Biochemist: The target is an XRE family transcriptional regulator from Clostridium.

Its sequence: MHIIKFKIKELIDKYMLSQRKVAIECNIRPSTLKMYVDNSIQRINKEDLQNLYNFFHKLDDRIIVSDIVEFIEE

The starting nanobody, numbered sequentially rather than by an antibody scheme: QVQLVESGGGVVQPGRSLRLSCAASGSIYILLEMGWYRQAPGKQRELVASIFVSRGVINYADSVKGRFTISRDNSKNTMYLQMNSLKPEDTAVYYCYADVIIRTPSGPLRAQDYWGQGTQVTVSS

Structure prediction before any mutation:
Amino acid sequence: MHIIKFKIKELIDKYMLSQRKVAIECNIRPSTLKMYVDNSIQRINKEDLQNLYNFFHKLDDRIIVSDIVEFIEE
Amino acid sequence: QVQLVESGGGVVQPGRSLRLSCAASGSIYILLEMGWYRQAPGKQRELVASIFVSRGVINYADSVKGRFTISRDNSKNTMYLQMNSLKPEDTAVYYCYADVIIRTPSGPLRAQDYWGQGTQVTVSS
Repeated sequence: MHIIKFKIKELIDKYMLSQRKVAIECNIRPSTLKMYVDNSIQRINKEDLQNLYNFFHKLDDRIIVSDIVEFIEE
Repeated sequence: QVQLVESGGGVVQPGRSLRLSCAASGSIYILLEMGWYRQAPGKQRELVASIFVSRGVINYADSVKGRFTISRDNSKNTMYLQMNSLKPEDTAVYYCYADVIIRTPSGPLRAQDYWGQGTQVTVSS
């Protein structure tokens, strides 16, 4: 069975960012960003994914979708 | 290295205006946020106003809304705080703040906060 895993915590830690700053930069409510970070989000917003990808891709143009979110075998 | 230089503080009478400036210089890869904090004697440092550069999101403390205006010169890494209708309660040391992405000496990028030395604003009769 495959499950969805967000890797946003790893990206935030890599660049020594804060959740608050990333939430503002990506136009995501802080509580919603925390759910992505904790992998507790129940509904995935398309615009959230686009904004997260665009923000981190600006820091490193080798960032791909699997750096943001992937399906992993449980 | 990144340096922040504030200017424009001083002593003024209540109801008057001041304009603070903050110039950021040095090796900045991406400027994320600039803003102003203030600290009055015996009080904790508090946010006054900030601007998030990429989206132009501006935040103000409730106590200054309608009186203070933050702006930035897009051609420069310089930020301004126009302070109108000043009150004795606005008396504080005002600190410029910037959150930036820098390239470390070892190569990786990282976020880093920088602070100015502060400029005194005194509002008194």

Structural biologist: All the structures and binding effects we discuss are computed predictions, not measurements.

Biochemist: What does arginine in place of the binder's Tyr29 do to affinity for the target?

Structural biologist: It leaves predicted affinity about the same. This CDR1 tyrosine only grazes the target's Lys58 and Leu59. Arginine hydrogen-bonds to the Leu59 backbone, and binder Leu109 picks up contact with target Asp60, but without evident benefit. The starting design remains the current lead.

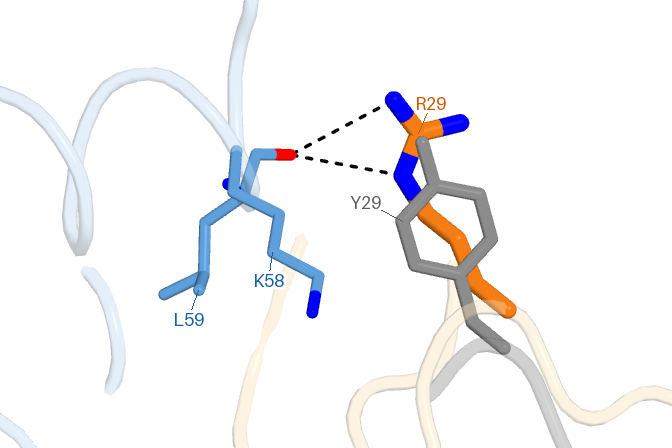
Arginine (orange) replaces the binder's Tyr29 (gray), with target Lys58 and Leu59 in blue. Each close-up shows one of several predicted models, with close polar atoms joined by dashes; only those that persist from model to model count as bonds in the text.

Biochemist: Is the mutant with valine in place of Ile101 an improvement over the current lead?

Structural biologist: No, it's predicted to be on par. Either side chain at this CDR3 position rests against the target's Leu59, so isoleucine's extra carbon seems dispensable. Ile101 stays.

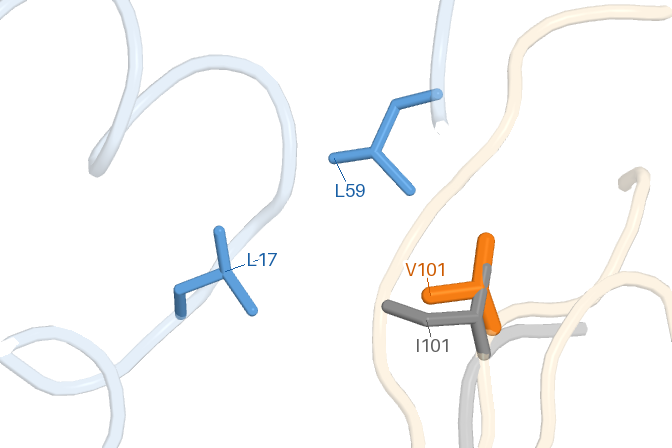
Valine in place of Ile101, with target Leu17 and Leu59.

Biochemist: Rank valine in place of Ile102 against the current lead: which binds more strongly?

Structural biologist: The mutant is predicted to be stronger. Neither residue at this CDR3 position touches the target consistently, so the contacts don't explain the gain. Val102 is carried forward.

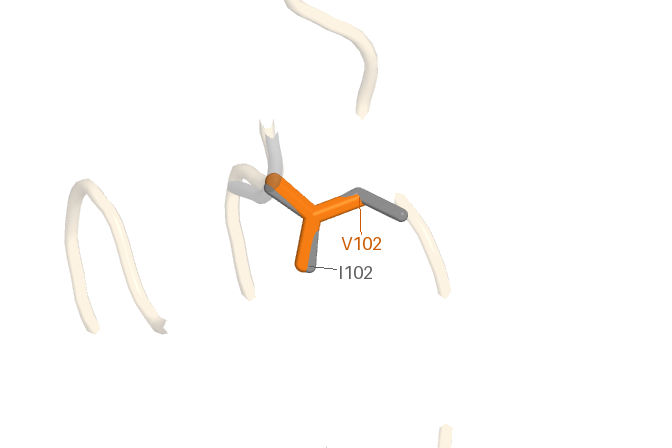
Valine in place of Ile102, with no target residue near enough to show.

Biochemist: Is binding gained or reduced with methionine in place of Ile30?

Structural biologist: Gained, by prediction. In CDR1, isoleucine lies against the target's Lys58, whereas methionine reaches both Lys58 and its helix neighbour Leu59. The longer, flexible side chain probably covers more of their nonpolar surface. Met30 joins the current lead.

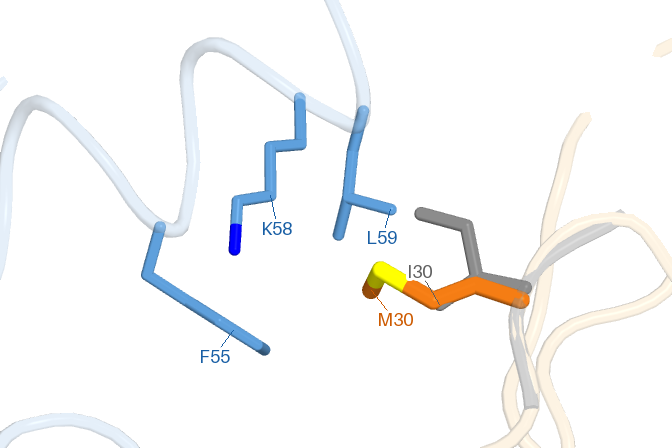
Methionine in place of Ile30, with target Phe55, Lys58 and Leu59.

Biochemist: What do tryptophan in place of Phe52 and isoleucine in place of Val57 together do to affinity?

Structural biologist: They raise predicted affinity. Both sit in CDR2. Phe52 meets Lys21 and Ile24 on a target helix, and tryptophan's larger ring extends to Glu25 as well. Val57 touches target Ile24, but Ile57 has no lasting contact. Elsewhere, binder Leu32 comes against target Glu25, while binder Glu33 loses its salt bridge to target Lys21. Broader coverage of the helix may help, but neither mutation can be credited alone. Both enter the current lead.

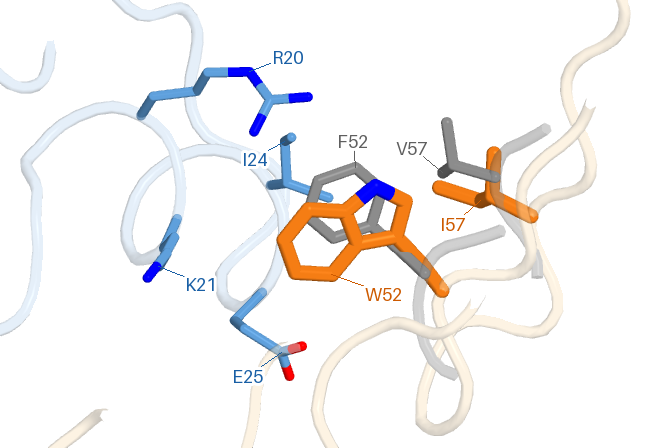
Tryptophan in place of Phe52 and isoleucine in place of Val57, with target Arg20, Lys21, Ile24 and Glu25.

Biochemist: Is histidine in place of Asp99 an improvement over the current lead?

Structural biologist: No, it's predicted to be a large step backward. This CDR3 aspartate sits against the target's Lys21, with which it forms a salt bridge in the starting design. The mutant has no reliably modelled position on the target, so its contacts are unknown. Added bulk and the loss of a negative charge beside lysine are plausible causes. Asp99 stays.

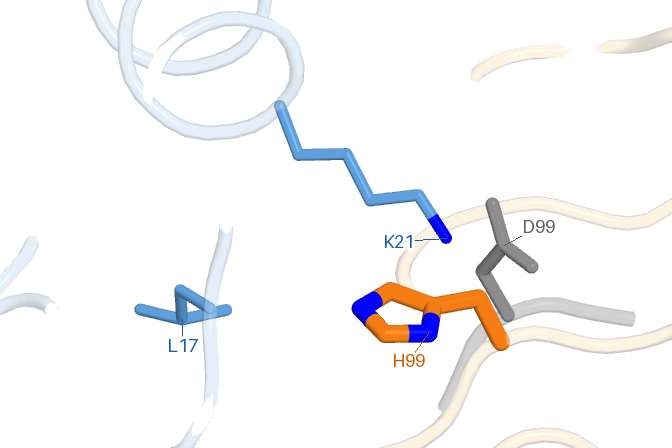
Histidine in place of Asp99, with target Leu17 and Lys21.

Biochemist: Which binds more strongly, the mutant with phenylalanine in place of Tyr29 or the current lead?

Structural biologist: Neither; the predictions look equivalent. In the current lead, Tyr29 hydrogen-bonds to the backbone of target Lys58 and leans on Leu59. Phenylalanine lacks the hydroxyl and loses that bond but keeps the Leu59 contact, suggesting that the ring matters more. Tyrosine is retained.

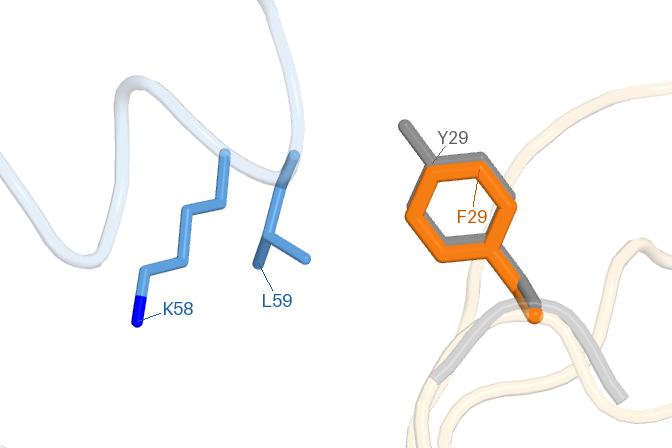
Phenylalanine in place of Tyr29, with target Lys58 and Leu59.

Biochemist: Is binding gained or reduced with alanine in place of Asp113?

Structural biologist: Neither; predicted binding is essentially unchanged. Asp113, in CDR3, forms a salt bridge with the target's Lys21, while alanine makes no persistent contact. A salt bridge can contribute little when its attraction only repays the cost of stripping water from the charges, which may apply here. The current lead keeps Asp113.

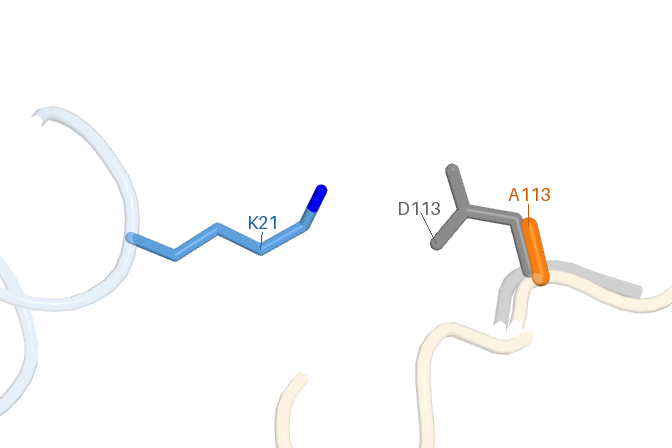
Alanine in place of Asp113, with target Lys21.

Biochemist: What does leucine in place of Asp99 do to affinity?

Structural biologist: It sharply reduces predicted affinity. Aspartate contacts the target's Lys21, but the leucine mutant cannot be placed on the target with confidence. Leucine is branched much like aspartate yet nonpolar, so I suspect that shape cannot substitute for charge here. The mutation is dropped.

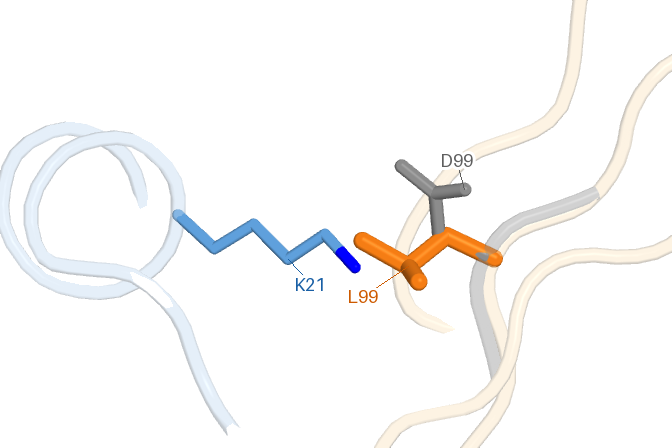
Leucine in place of Asp99, overlaid on the earlier design's pose, with target Lys21.

Biochemist: Does threonine in place of Tyr29 improve on the current lead?

Structural biologist: No, the prediction is a major step backward. Both the hydrogen bond to the target's Lys58 backbone and the packing against Leu59 disappear. Threonine has a hydroxyl too, but is probably too short to reach either partner. Tyr29 stays.

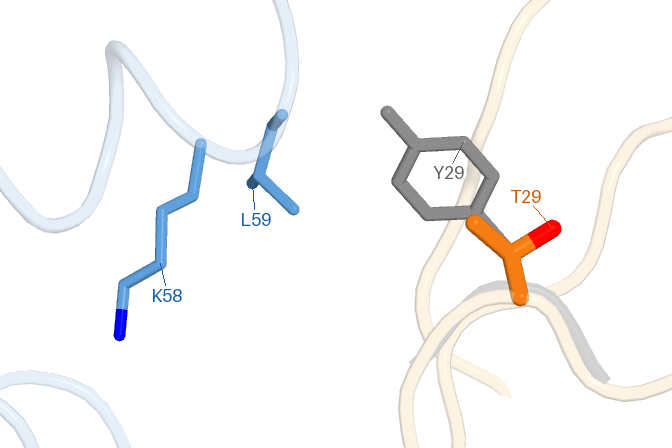
Threonine in place of Tyr29, with target Lys58 and Leu59.

Biochemist: Rank the mutant with tyrosine in place of Leu32 and serine in place of Asp99 against the current lead.

Structural biologist: The current lead is predicted to bind far more strongly. Leu32, in CDR1, touches the target's Glu25, and tyrosine adds Leu17 and Lys21. Ser99 keeps aspartate's contact with target Lys21 and hydrogen-bonds to it, while binder Met30 gains target Phe55. These richer contacts don't explain the loss. Removing the charge at position 99 would fit the histidine and leucine results, but Tyr32 could also be responsible. Neither mutation is kept.

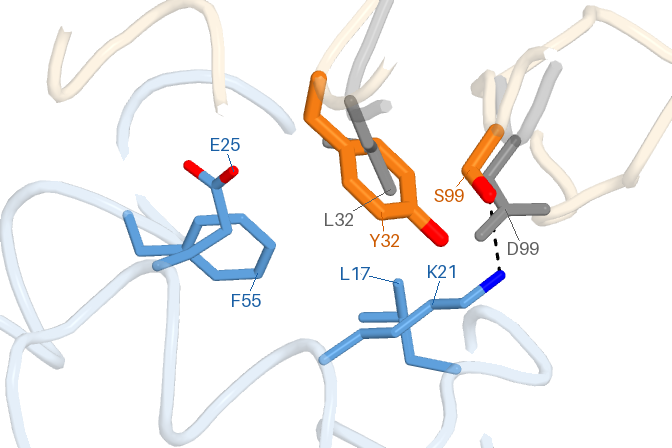
Tyrosine in place of Leu32 and serine in place of Asp99, with target Leu17, Lys21, Glu25 and Phe55.

Biochemist: Is binding gained or reduced with methionine in place of Tyr29?

Structural biologist: Reduced in the predictions, though less than with threonine. Methionine still touches the target's Leu59 but loses the bond to the Lys58 backbone. Phenylalanine loses that bond without penalty, so a flat, rigid ring may simply fit better. Arginine's flat end might serve similarly, although that comparison involves the starting design, where tyrosine is barely engaged. Tyr29 remains.

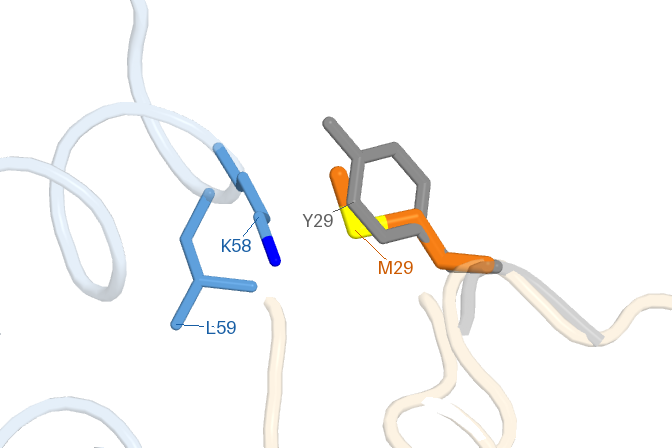
Methionine in place of Tyr29, with target Lys58 and Leu59.

Biochemist: How does threonine in place of Asp113 affect affinity?

Structural biologist: It leaves computed affinity about where it is. The salt bridge to the target's Lys21 goes, and threonine finds no regular partner. As with alanine, that bridge appears dispensable. The current lead is unchanged.

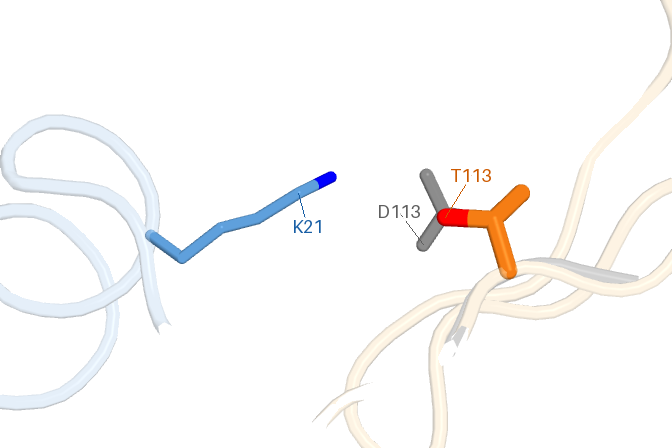
Threonine in place of Asp113, with target Lys21.

Biochemist: Is the mutant with histidine in place of Trp52 an improvement?

Structural biologist: No, it's a predicted step backward. Tryptophan spans the target's Lys21, Ile24 and Glu25, whereas histidine holds only Ile24. The smaller, more polar ring presumably covers this helix face less well. Trp52 stays.

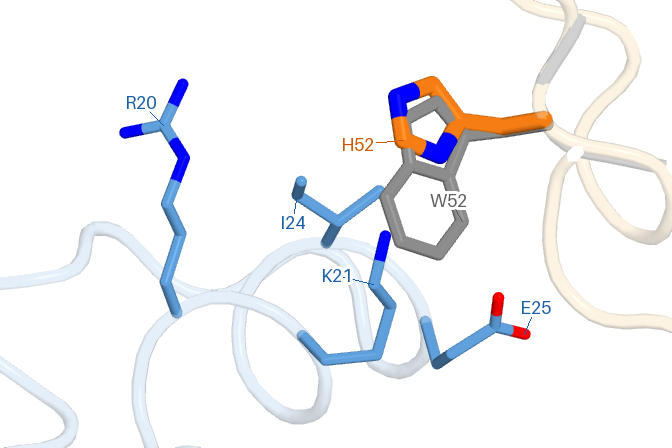
Histidine in place of Trp52, with target Arg20, Lys21, Ile24 and Glu25.

Biochemist: How does glycine in place of Leu109 rank against the current lead?

Structural biologist: The current lead is expected to bind much more strongly. Leu109, in CDR3, nestles against the target's Tyr15 and Leu59; glycine merely brushes Tyr15. Binder Leu32 also trades target Glu25 for Phe55, and binder Arg110 gains target Tyr15. Lost hydrophobic packing is the likely cost, and glycine may loosen the loop too. Leu109 is retained.

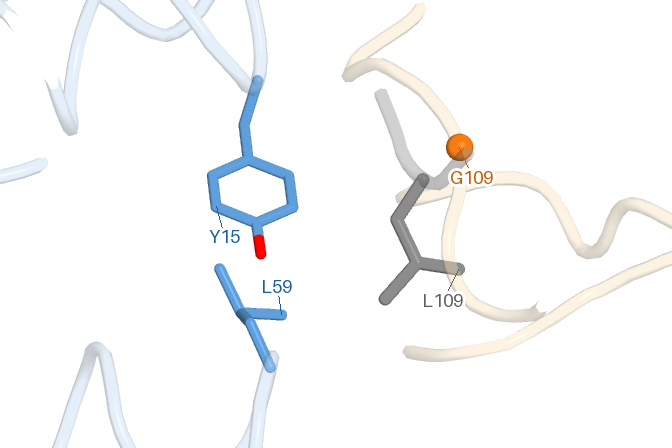
Glycine in place of Leu109, with target Tyr15 and Leu59.

Biochemist: Is binding gained or reduced with alanine in place of Arg110?

Structural biologist: Neither; it's modelled as about the same. Both residues at this CDR3 position touch Met16 in a target loop, suggesting that the contact doesn't need arginine's long, charged side chain. Arg110 stays.

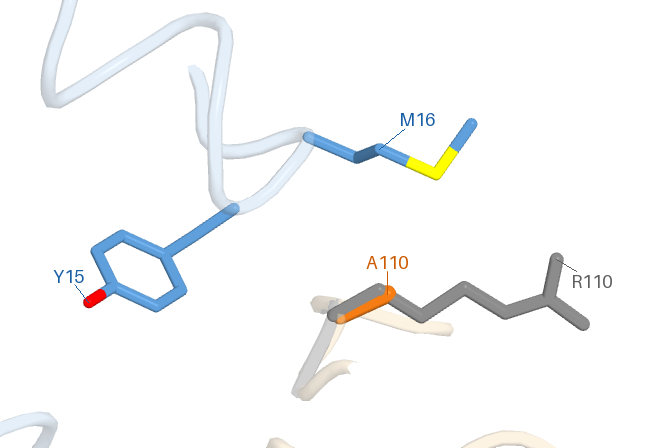
Alanine in place of Arg110, with target Tyr15 and Met16.

Biochemist: Which design comes out best overall?

Structural biologist: The one with methionine in place of Ile30, tryptophan in place of Phe52, isoleucine in place of Val57 and valine in place of Ile102. It is predicted to bind far better than the starting nanobody, with moderate confidence in the modelled interface.

Its sequence: QVQLVESGGGVVQPGRSLRLSCAASGSIYMLLEMGWYRQAPGKQRELVASIWVSRGIINYADSVKGRFTISRDNSKNTMYLQMNSLKPEDTAVYYCYADVIVRTPSGPLRAQDYWGQGTQVTVSS

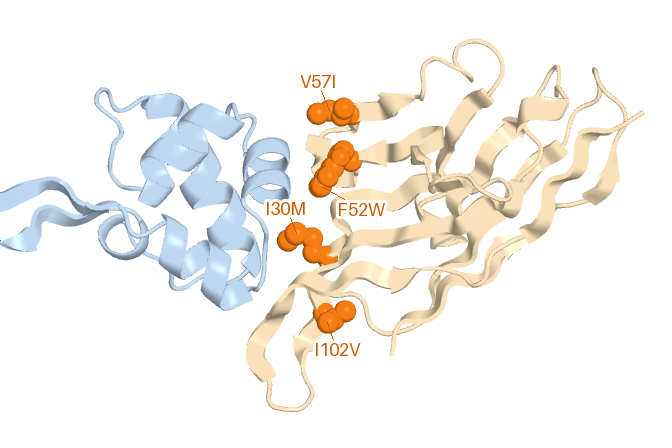
The whole final complex, with the target pale blue, the binder pale orange and the side chains that differ from the start as orange spheres.

Biochemist: So what does this target want from a binder?

Structural biologist: The predictions favor nonpolar coverage around the target's Tyr15, Lys58 and Leu59: an aromatic ring at binder position 29, methionine at 30 and leucine at 109, with either isoleucine or valine at 101. On the target helix bearing Lys21, Ile24 and Glu25, they favor tryptophan at binder position 52 and aspartate at 99. Val102 helps without an evident contact, and Ile57's own contribution is unknown.

The model also has hydrogen bonds from binder Ser54 to target Glu25, from binder Arg55 to the target's Ile24 backbone, and between the backbones of binder Ala111 and target Tyr15, though no mutant tests them. The charges at binder positions 110 and 113 appear optional.

The predictions argue against threonine or methionine at 29, a small polar ring at 52, glycine at 109 and giving up the aspartate at 99. They favor well-fitted side chains on these two patches of the target, and added contacts alone are no guarantee of a gain.